Side-chain replacements in a minibinder against UPF0122 protein GX253_02225

The target was the UPF0122 protein GX253_02225 from Synergistaceae. The site comprised helical surfaces and adjoining loops, where exposed hydrophobic side chains lay among acidic and basic residues. All structures and outcomes described here were computed, and none was tested by experiment.

Target sequence: MQDTDPLFQRIRDGRLLDLYGSLITEKQRLACEMVLLGDFSLAEAAESLKVSRQGVHDLITRAREHMENAEKALGLIEKEKKLEEIRRMLDEARDRLPEDFYKNMKKLLEA

Starting sequence of the 70-residue binder: SKEGQEALQALVKQFRRAVRTMKKNGATVEEVRAEKDRMIRKIRSVDAPSIKKDDAIELVEDQFERFKRQ

The two are predicted to dock like this:
């Protein structure tokens, strides 16, 4: 599958941060946002956060572990994927559905 | 292909770097949106599977949404 694909992992990191960013420390969240989402080097993030490069790596590693443990328990990424698939299926069938039904279903799926 | 995947990764990285620079220089939302749209057109032209291109586009759109939230 695509689990080792760098693009897939970056997408997952963004989803984890959106859903579980309140469950990690602010410094952990900033490190993840800088390095995983913002194209900062470890050195640049270390300078900004006033920690060592290893410290940045450790912040990110611990943050990912915590957020993945939350996903294992709560499954919010998995639920969002199911909702996305339902939206896709609904849009694909639009021409075969009454317009009011389509619009009502889209409202229920609105995030 | 491996070449296509590397091209997509490079384009996403290029966009993230561009947004970081544009933010530092005080770019407007509309200026960043134009860059986002330009990058999406580049991604669509890459010879790569649609699933991989969709992933790259998702990352570009996500970066733009994060820029707007500031």
């Amino acid at each position: 599958m695509q689990d080792t694909d760098p693009l897939f992992q970056r997408i997952r990191d963004g989803r984890l941060l959106d859903l579980y960013g309140s469950l990690i420390t602010e410094k952990q969240r900033l490190a993840c946002e800088m390095v995983l989402l913002g194209d900062f080097s470890l050195a640049e993030a270390a300078e900004s956060l006033k920690v060592s490069r290893q410290g940045v790596h450790d912040l990110i590693t611990r943050a990912r572990e915590h957020m993945e443990n939350a996903e294992k328990a709560l499954g919010l990424i998995e639920k969002e994927k199911k909702l996305e698939e339902i939206r896709r299926m609904l849009d694909e069938a639009r021409d075969r559905l009454p317009e009011d039904f389509y619009k009502n279903m889209k409202k229920l799926l609105e995030a | 292909s491996k070449e296509g995947q590397e091209a997509l990764q490079a384009l996403v990285k290029q966009f993230r770097r561009a947004v970081r620079t544009m933010k530092k220089n005080g770019a407007t939302v509309e200026e960043v949106r134009a860059e986002k749209d330009r990058m999406i057109r580049k991604i669509r032209s890459v010879d790569a599977p649609s699933i991989k291109k969709d992933d790259a586009i998702e990352l570009v759109e996500d970066q733009f949404e994060r820029f707007k939230r500031q």

The binder met the target through helices 1 and 3. Helix 1 ran from target Pro6 and Leu7 to the loop bearing Asp39 and Phe40, while helix 3 lay along target Leu7, Ile11, Arg15 and Asp18. Each variant was made from, and compared with, the best design so far.

The first variant combined R16Q in helix 1 with I51E in helix 3. Binder Arg16 had rested against target Leu37 and hydrogen-bonded to the backbone of Leu36 and Leu37, close to the like-charged Arg10. Binder Ile51 had only grazed target Gln2. Grafting the pair onto the starting design loosened its predicted grip. No reliable pose emerged, and the shorter reach of glutamine and the added negative charge both remained possible causes.

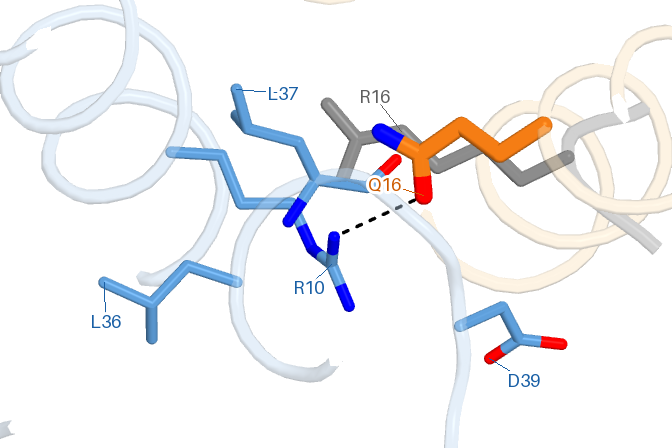
R16Q beside target Arg10, Leu36, Leu37 and Asp39, with the old side chain in gray, the new one in orange and target residues in blue. These views use one predicted model apiece and draw its polar contacts as dashes; the text goes by what most predictions agree on, which may be fewer bonds.

R20I replaced a helix 1 arginine that lay against target Phe40 and formed a salt bridge with Glu44. Relative to the starting design, it greatly weakened the predicted association, and the binder could not be placed with confidence. A short, branched hydrocarbon cannot pair with a carboxylate, which probably accounted for part of the loss.

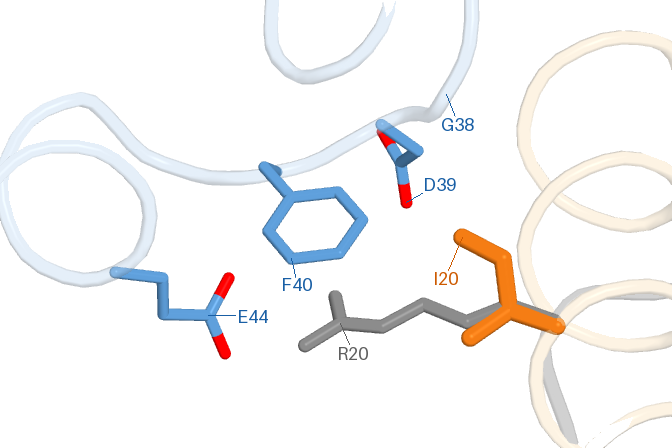
R20I with target Gly38, Asp39, Phe40 and Glu44.

Q9E changed a helix 1 glutamine that contacted target Pro6 and Leu7. When it was introduced, predicted binding improved, and this variant became the best design so far. Binder Glu9 kept both contacts despite lying near the like charge of target Asp5, and binder Gln5 gained a hydrogen bond to that aspartate. The new bond, or a longer-range attraction to target Arg10, may have outweighed the repulsion.

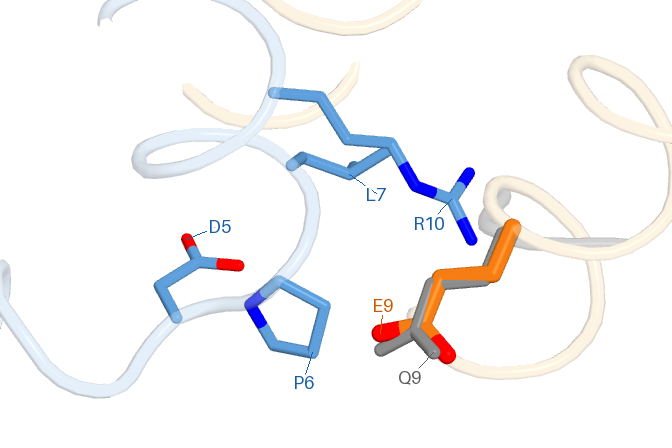
Q9E with target Asp5, Pro6, Leu7 and Arg10.

R16W put tryptophan where the binder's arginine had bonded to the target backbone and nestled against Leu37 and Gly38. With this replacement, the modelled hold loosened sharply, leaving no dependable pose. The rigid indole may have been too bulky for the edge of the target loop.

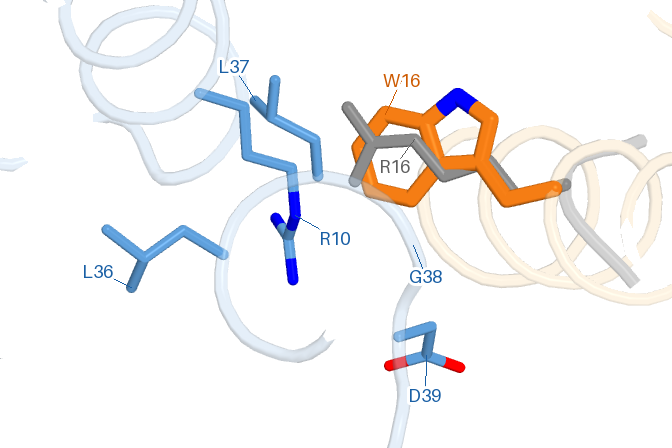
R16W with target Arg10 and Leu36 through Asp39.

E58F and Q63A were made together in helix 3. Binder Glu58 had touched target Ile11 and paired with Arg15, whereas binder Gln63 had merely brushed target Leu37. In this variant, predicted recognition of the target was better, and both replacements were carried forward. Phe58 lay against target Ile11, Ala63 made no lasting contact, and binder Asp62 no longer sat near target Asp18. Hydrophobic packing or reduced repulsion could have offset the lost salt bridge, but neither replacement was tested alone.

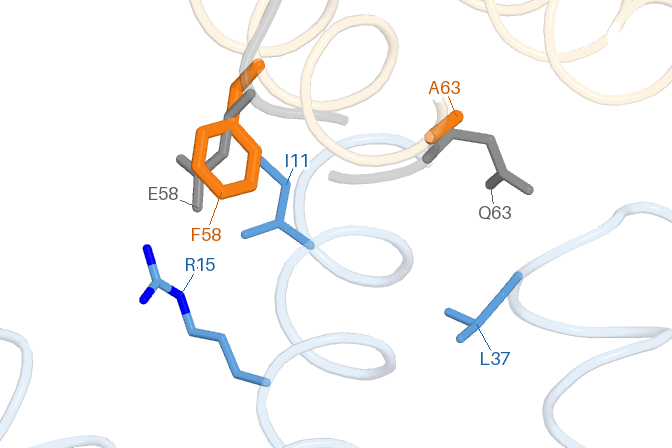
E58F and Q63A with target Ile11, Arg15 and Leu37.

The next variant carried K13Y, R17W and R66S. In helix 1, Lys13 had contacted target Asp39 and Arg17 had bonded to its backbone. In helix 3, Arg66 had paired with target Asp18, bonded to the Gly14 backbone and leaned on Leu37. The computed consequence was much weaker binding, without a trustworthy pose. Removing these positive charges from beside target aspartates was a plausible cause, as was the added aromatic bulk.

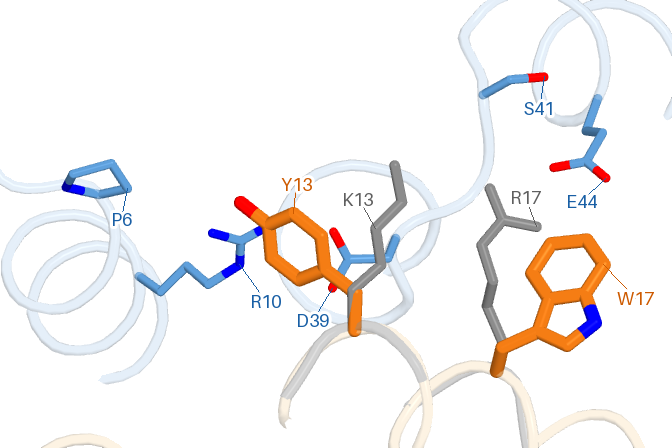
R17W and K13Y with target Pro6, Arg10, Asp39, Ser41 and Glu44.

R20Y placed an aromatic ring where the binder's arginine had engaged target Phe40 and Glu44. Grafting it onto the best design so far loosened the predicted grip. The binder shifted, with Tyr20 settling against target Glu33, Met34 and Phe40. Although some contacts formed elsewhere, binder Glu9 left target Pro6 and Leu7. As with isoleucine, the salt bridge was unavailable, and new packing apparently did not compensate.

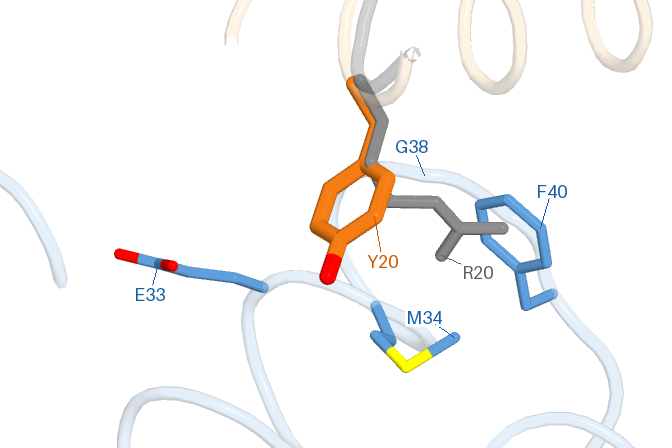
R20Y with target Glu33, Met34, Gly38 and Phe40.

L8F, R66S and R69V altered both ends of the interface. Leu8 in helix 1 had contacted target Leu7, while in helix 3 Arg66 had engaged target Gly14, Asp18 and Leu37, and Arg69 had skimmed Asp18. Relative to the best design so far, the combination greatly weakened the modelled association and gave no clear pose. Both variants containing R66S thus fared badly, which suggested a role for that arginine without isolating it.

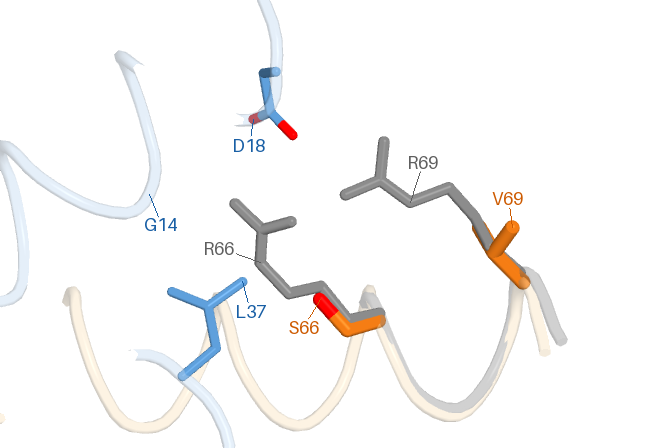
R66S and R69V with target Gly14, Asp18 and Leu37.

A56L and L59Y enlarged neighboring side chains in helix 3. Ala56 had scarcely reached target Leu7, and Leu59 had sat among target Leu7, Arg10 and Ile11. When both were introduced, predicted binding fell steeply. The complex could not be modelled reliably, but crowding at the hydrophobic center of the interface was a reasonable inference.

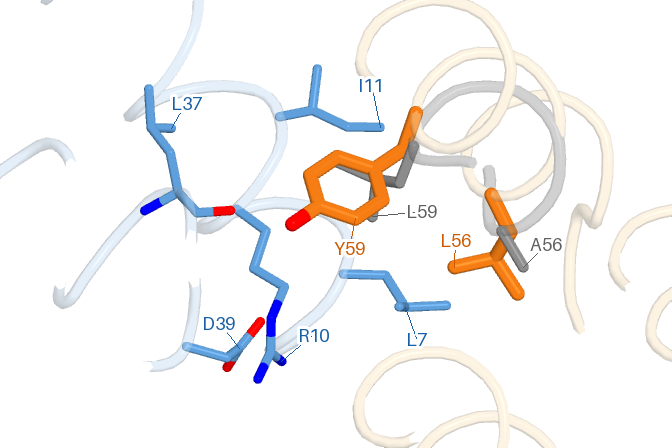
L59Y and A56L with target Leu7, Arg10, Ile11, Leu37 and Asp39.

E9Q, D55R and F58Q were then combined. Binder Glu9 had contacted target Pro6 and Leu7, Asp55 in helix 3 had touched target Leu7 and Ile11 near Asp5, and binder Phe58 had covered Ile11. With these replacements, the predicted hold loosened markedly. Arg55 nevertheless formed salt bridges with target Asp3 and Asp5 and extended its packing to Phe8, and both glutamines kept their predecessors' packing partners. Farther away, binder Arg20 lost its salt bridge to target Glu44. That loss and the reversal of Q9E may have outweighed the local gains.

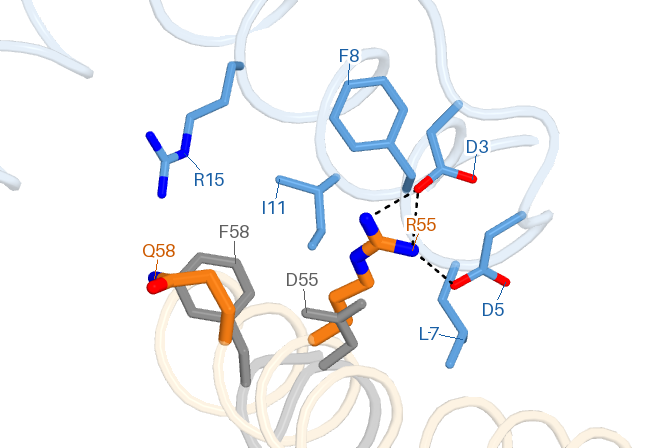
D55R and F58Q with target Asp3, Asp5, Leu7, Phe8, Ile11 and Arg15.

Another variant joined E9Q and R20Y with K52R in helix 3. Binder Glu9 had lain on target Pro6 and Leu7, while binder Arg20 and Lys52 had paired with target Glu44 and Asp5, respectively. In this variant, computed recognition was far poorer. The binder again shifted, with Tyr20 against target Glu33, Met34 and Phe40, and neither Gln9 nor Arg52 kept a stable contact. Binder Asp55 also left target Ile11. Both Tyr20 variants therefore seemed to trade contacts near the target's N terminus for contacts around its loop.

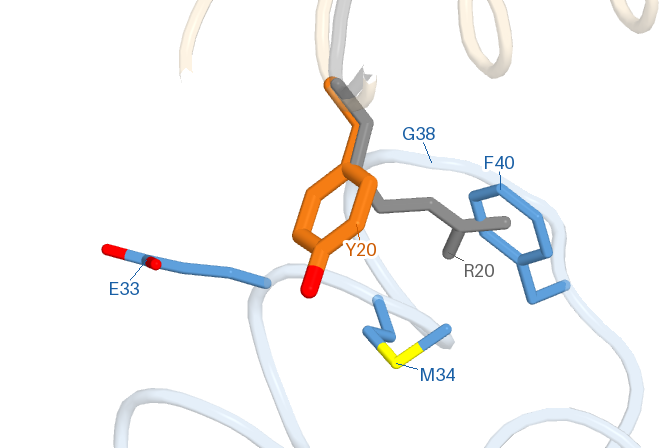
R20Y beside target Glu33, Met34, Gly38 and Phe40.

E9R reversed the charge of the binder residue resting on target Pro6 and Leu7. The predicted consequence was a large loss of binding. Arg9 retained both contacts and binder Val12 gained one with target Leu7, so packing did not explain the result. A positive charge may have been unfavorable in the vicinity of target Arg10.

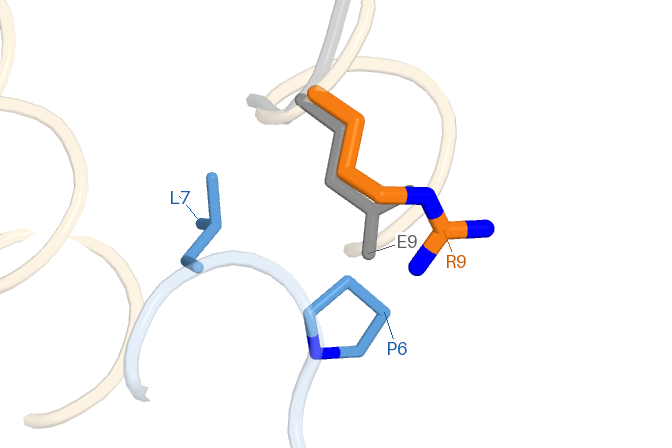
E9R with target Pro6 and Leu7.

K52M and F58D replaced the lysine paired with target Asp5 and the ring lying on target Ile11. Grafting them onto the best design so far greatly loosened its modelled grip, and the pose became uncertain. Methionine cannot form the salt bridge, and aspartate offers little nonpolar surface to an isoleucine, so either could have contributed.

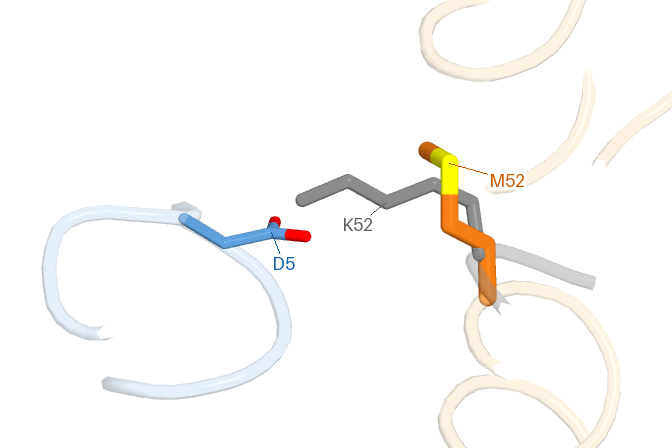
K52M with target Asp5.

E9M, R16F and R69H followed. Binder Glu9 had touched target Pro6 and Leu7, binder Arg16 had bonded to the target backbone and paired with Asp39, and binder Arg69 had grazed target Asp18. Relative to the best design so far, the predicted association was much weaker. Met9 preserved the packing, Phe16 lay against target Arg10 and Asp39, and His69 had no regular partner. Binder Arg66 also lost its bond to target Gly14. The result was consistent with a preference for glutamate at position 9 and against aromatic rings at position 16, although it separated neither effect.

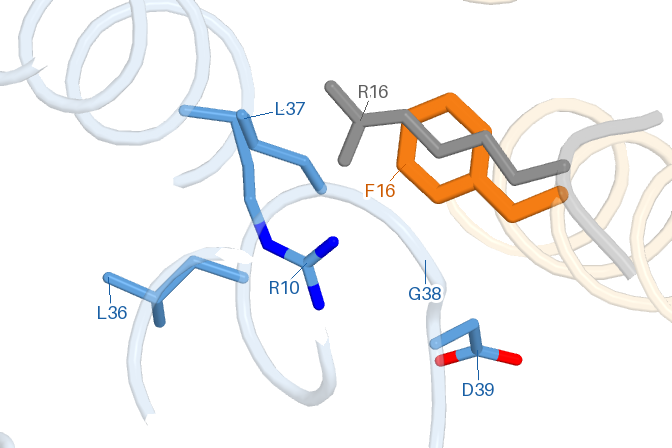
R16F with target Arg10 and Leu36 through Asp39.

R16L, D55Y and F58E changed both contacting helices. Binder Arg16 had engaged target Leu36, Leu37 and Asp39 while close to Arg10. Binder Asp55 had touched target Leu7 and Ile11 while close to Asp5, and binder Phe58 had rested on Ile11. With these replacements, the predicted hold tightened, and all three were carried forward. Leu16 contacted target Gly38, and Tyr55 spread across target Asp5, Leu7, Phe8 and Ile11 and hydrogen-bonded to Gln2. Binder Glu58 still touched Ile11 and joined binder Asp62 in pairing with target Arg15. Broader packing, these salt bridges and relief of like-charge repulsion probably outweighed the contacts lost by binder Lys13 and Arg66.

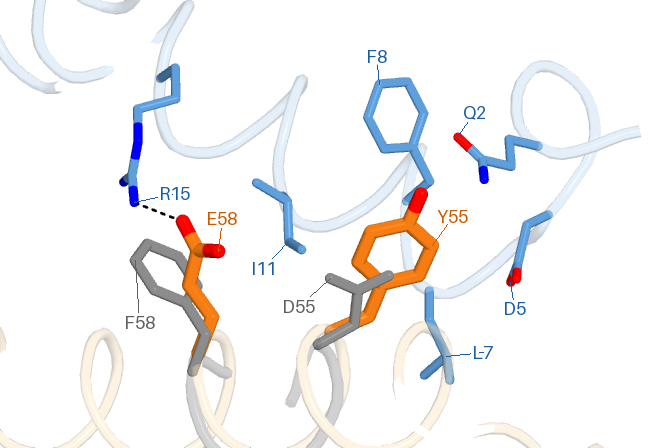
D55Y and F58E with target Gln2, Asp5, Leu7, Phe8, Ile11 and Arg15.

E9D shortened the acidic side chain lying on target Pro6 and Leu7 by one methylene. When it was introduced, predicted binding weakened. Asp9 only brushed target Pro6, Leu7 and Arg10, and binder Tyr55 lost its contact with target Asp5. Position 9 thus appeared to need reach as well as negative charge.

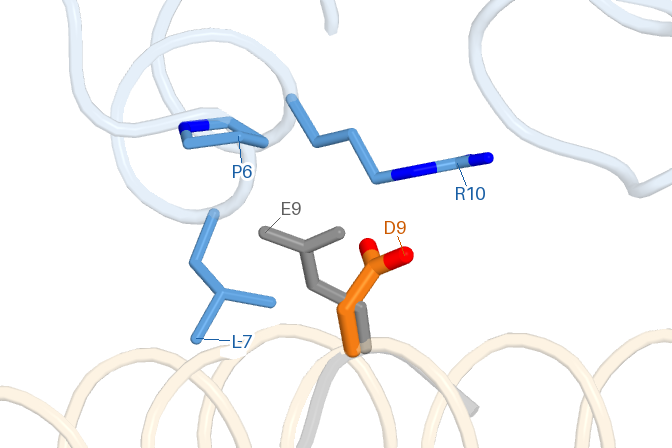
E9D with target Pro6, Leu7 and Arg10.

F15Y, Y55D and D62E were made together. Phe15 in helix 1 had made no sustained target contact, binder Tyr55 had covered the patch around target Leu7, Phe8 and Ile11, and binder Asp62 had paired with target Arg15. In this variant, modelled recognition was far poorer. Neither Tyr15 nor Glu62 engaged the target steadily, and Asp55 touched only target Ile11 while again lying near Asp5. This supported a contribution from Tyr55, although the lost salt bridge or a change within the binder could also have mattered.

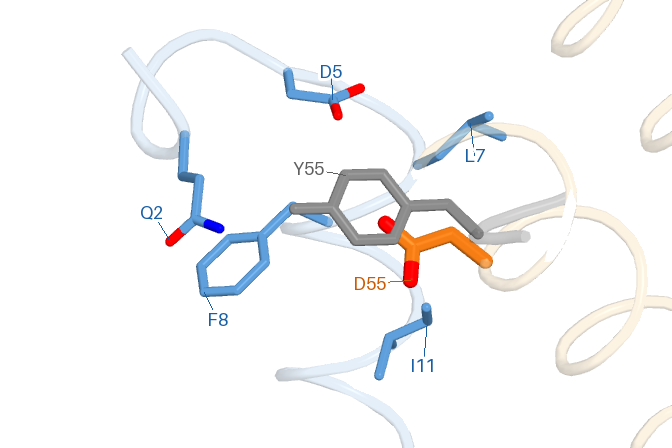
Y55D with target Gln2, Asp5, Leu7, Phe8 and Ile11.

The best design overall was the one produced by R16L, D55Y and F58E. It differed from the start by Q9E, R16L, D55Y and Q63A, position 58 having returned to glutamate. Its predicted binding was far better than that of the starting design, and its interface was modelled with confidence.

Final sequence: SKEGQEALEALVKQFLRAVRTMKKNGATVEEVRAEKDRMIRKIRSVDAPSIKKDYAIELVEDAFERFKRQ

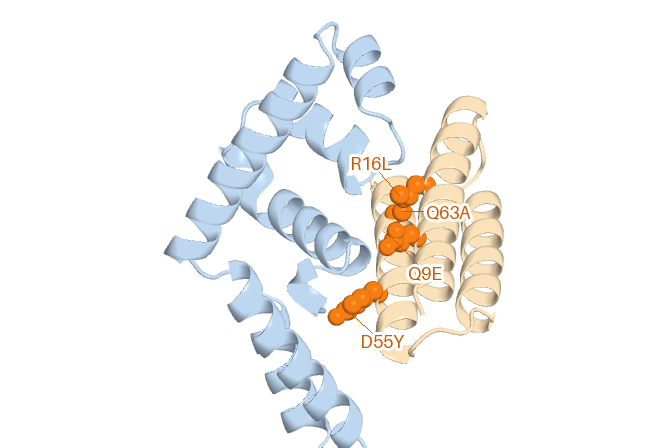
The final complex, with the target in pale blue, the binder in pale orange and side chains that differ from the start as orange spheres.

Taken together, the predictions favored a binder that covered target Leu7, Phe8 and Ile11 with tyrosine at position 55 and leucines at positions 8 and 59, and flanked that patch with complementary charges. Single replacements gave the clearest evidence, favoring glutamate at position 9 against target Pro6 and Leu7, and arginine at position 20 against target Phe40 and Glu44. Evidence from combined replacements was less direct. It supported lysine at 52 for target Asp5, arginine at 17 for Asp39, glutamate at 58 and aspartate at 62 for Arg15, and arginine at 66 beside Leu37. Phenylalanine at 58, leucine at 16 and alanine at 63 each appeared in an improved design. The predictions disfavored aromatic rings at position 16, added bulk at 56 and 59 together, a shorter or positive side chain at 9, and removal of the basic residues at 17, 20, 52 and 66.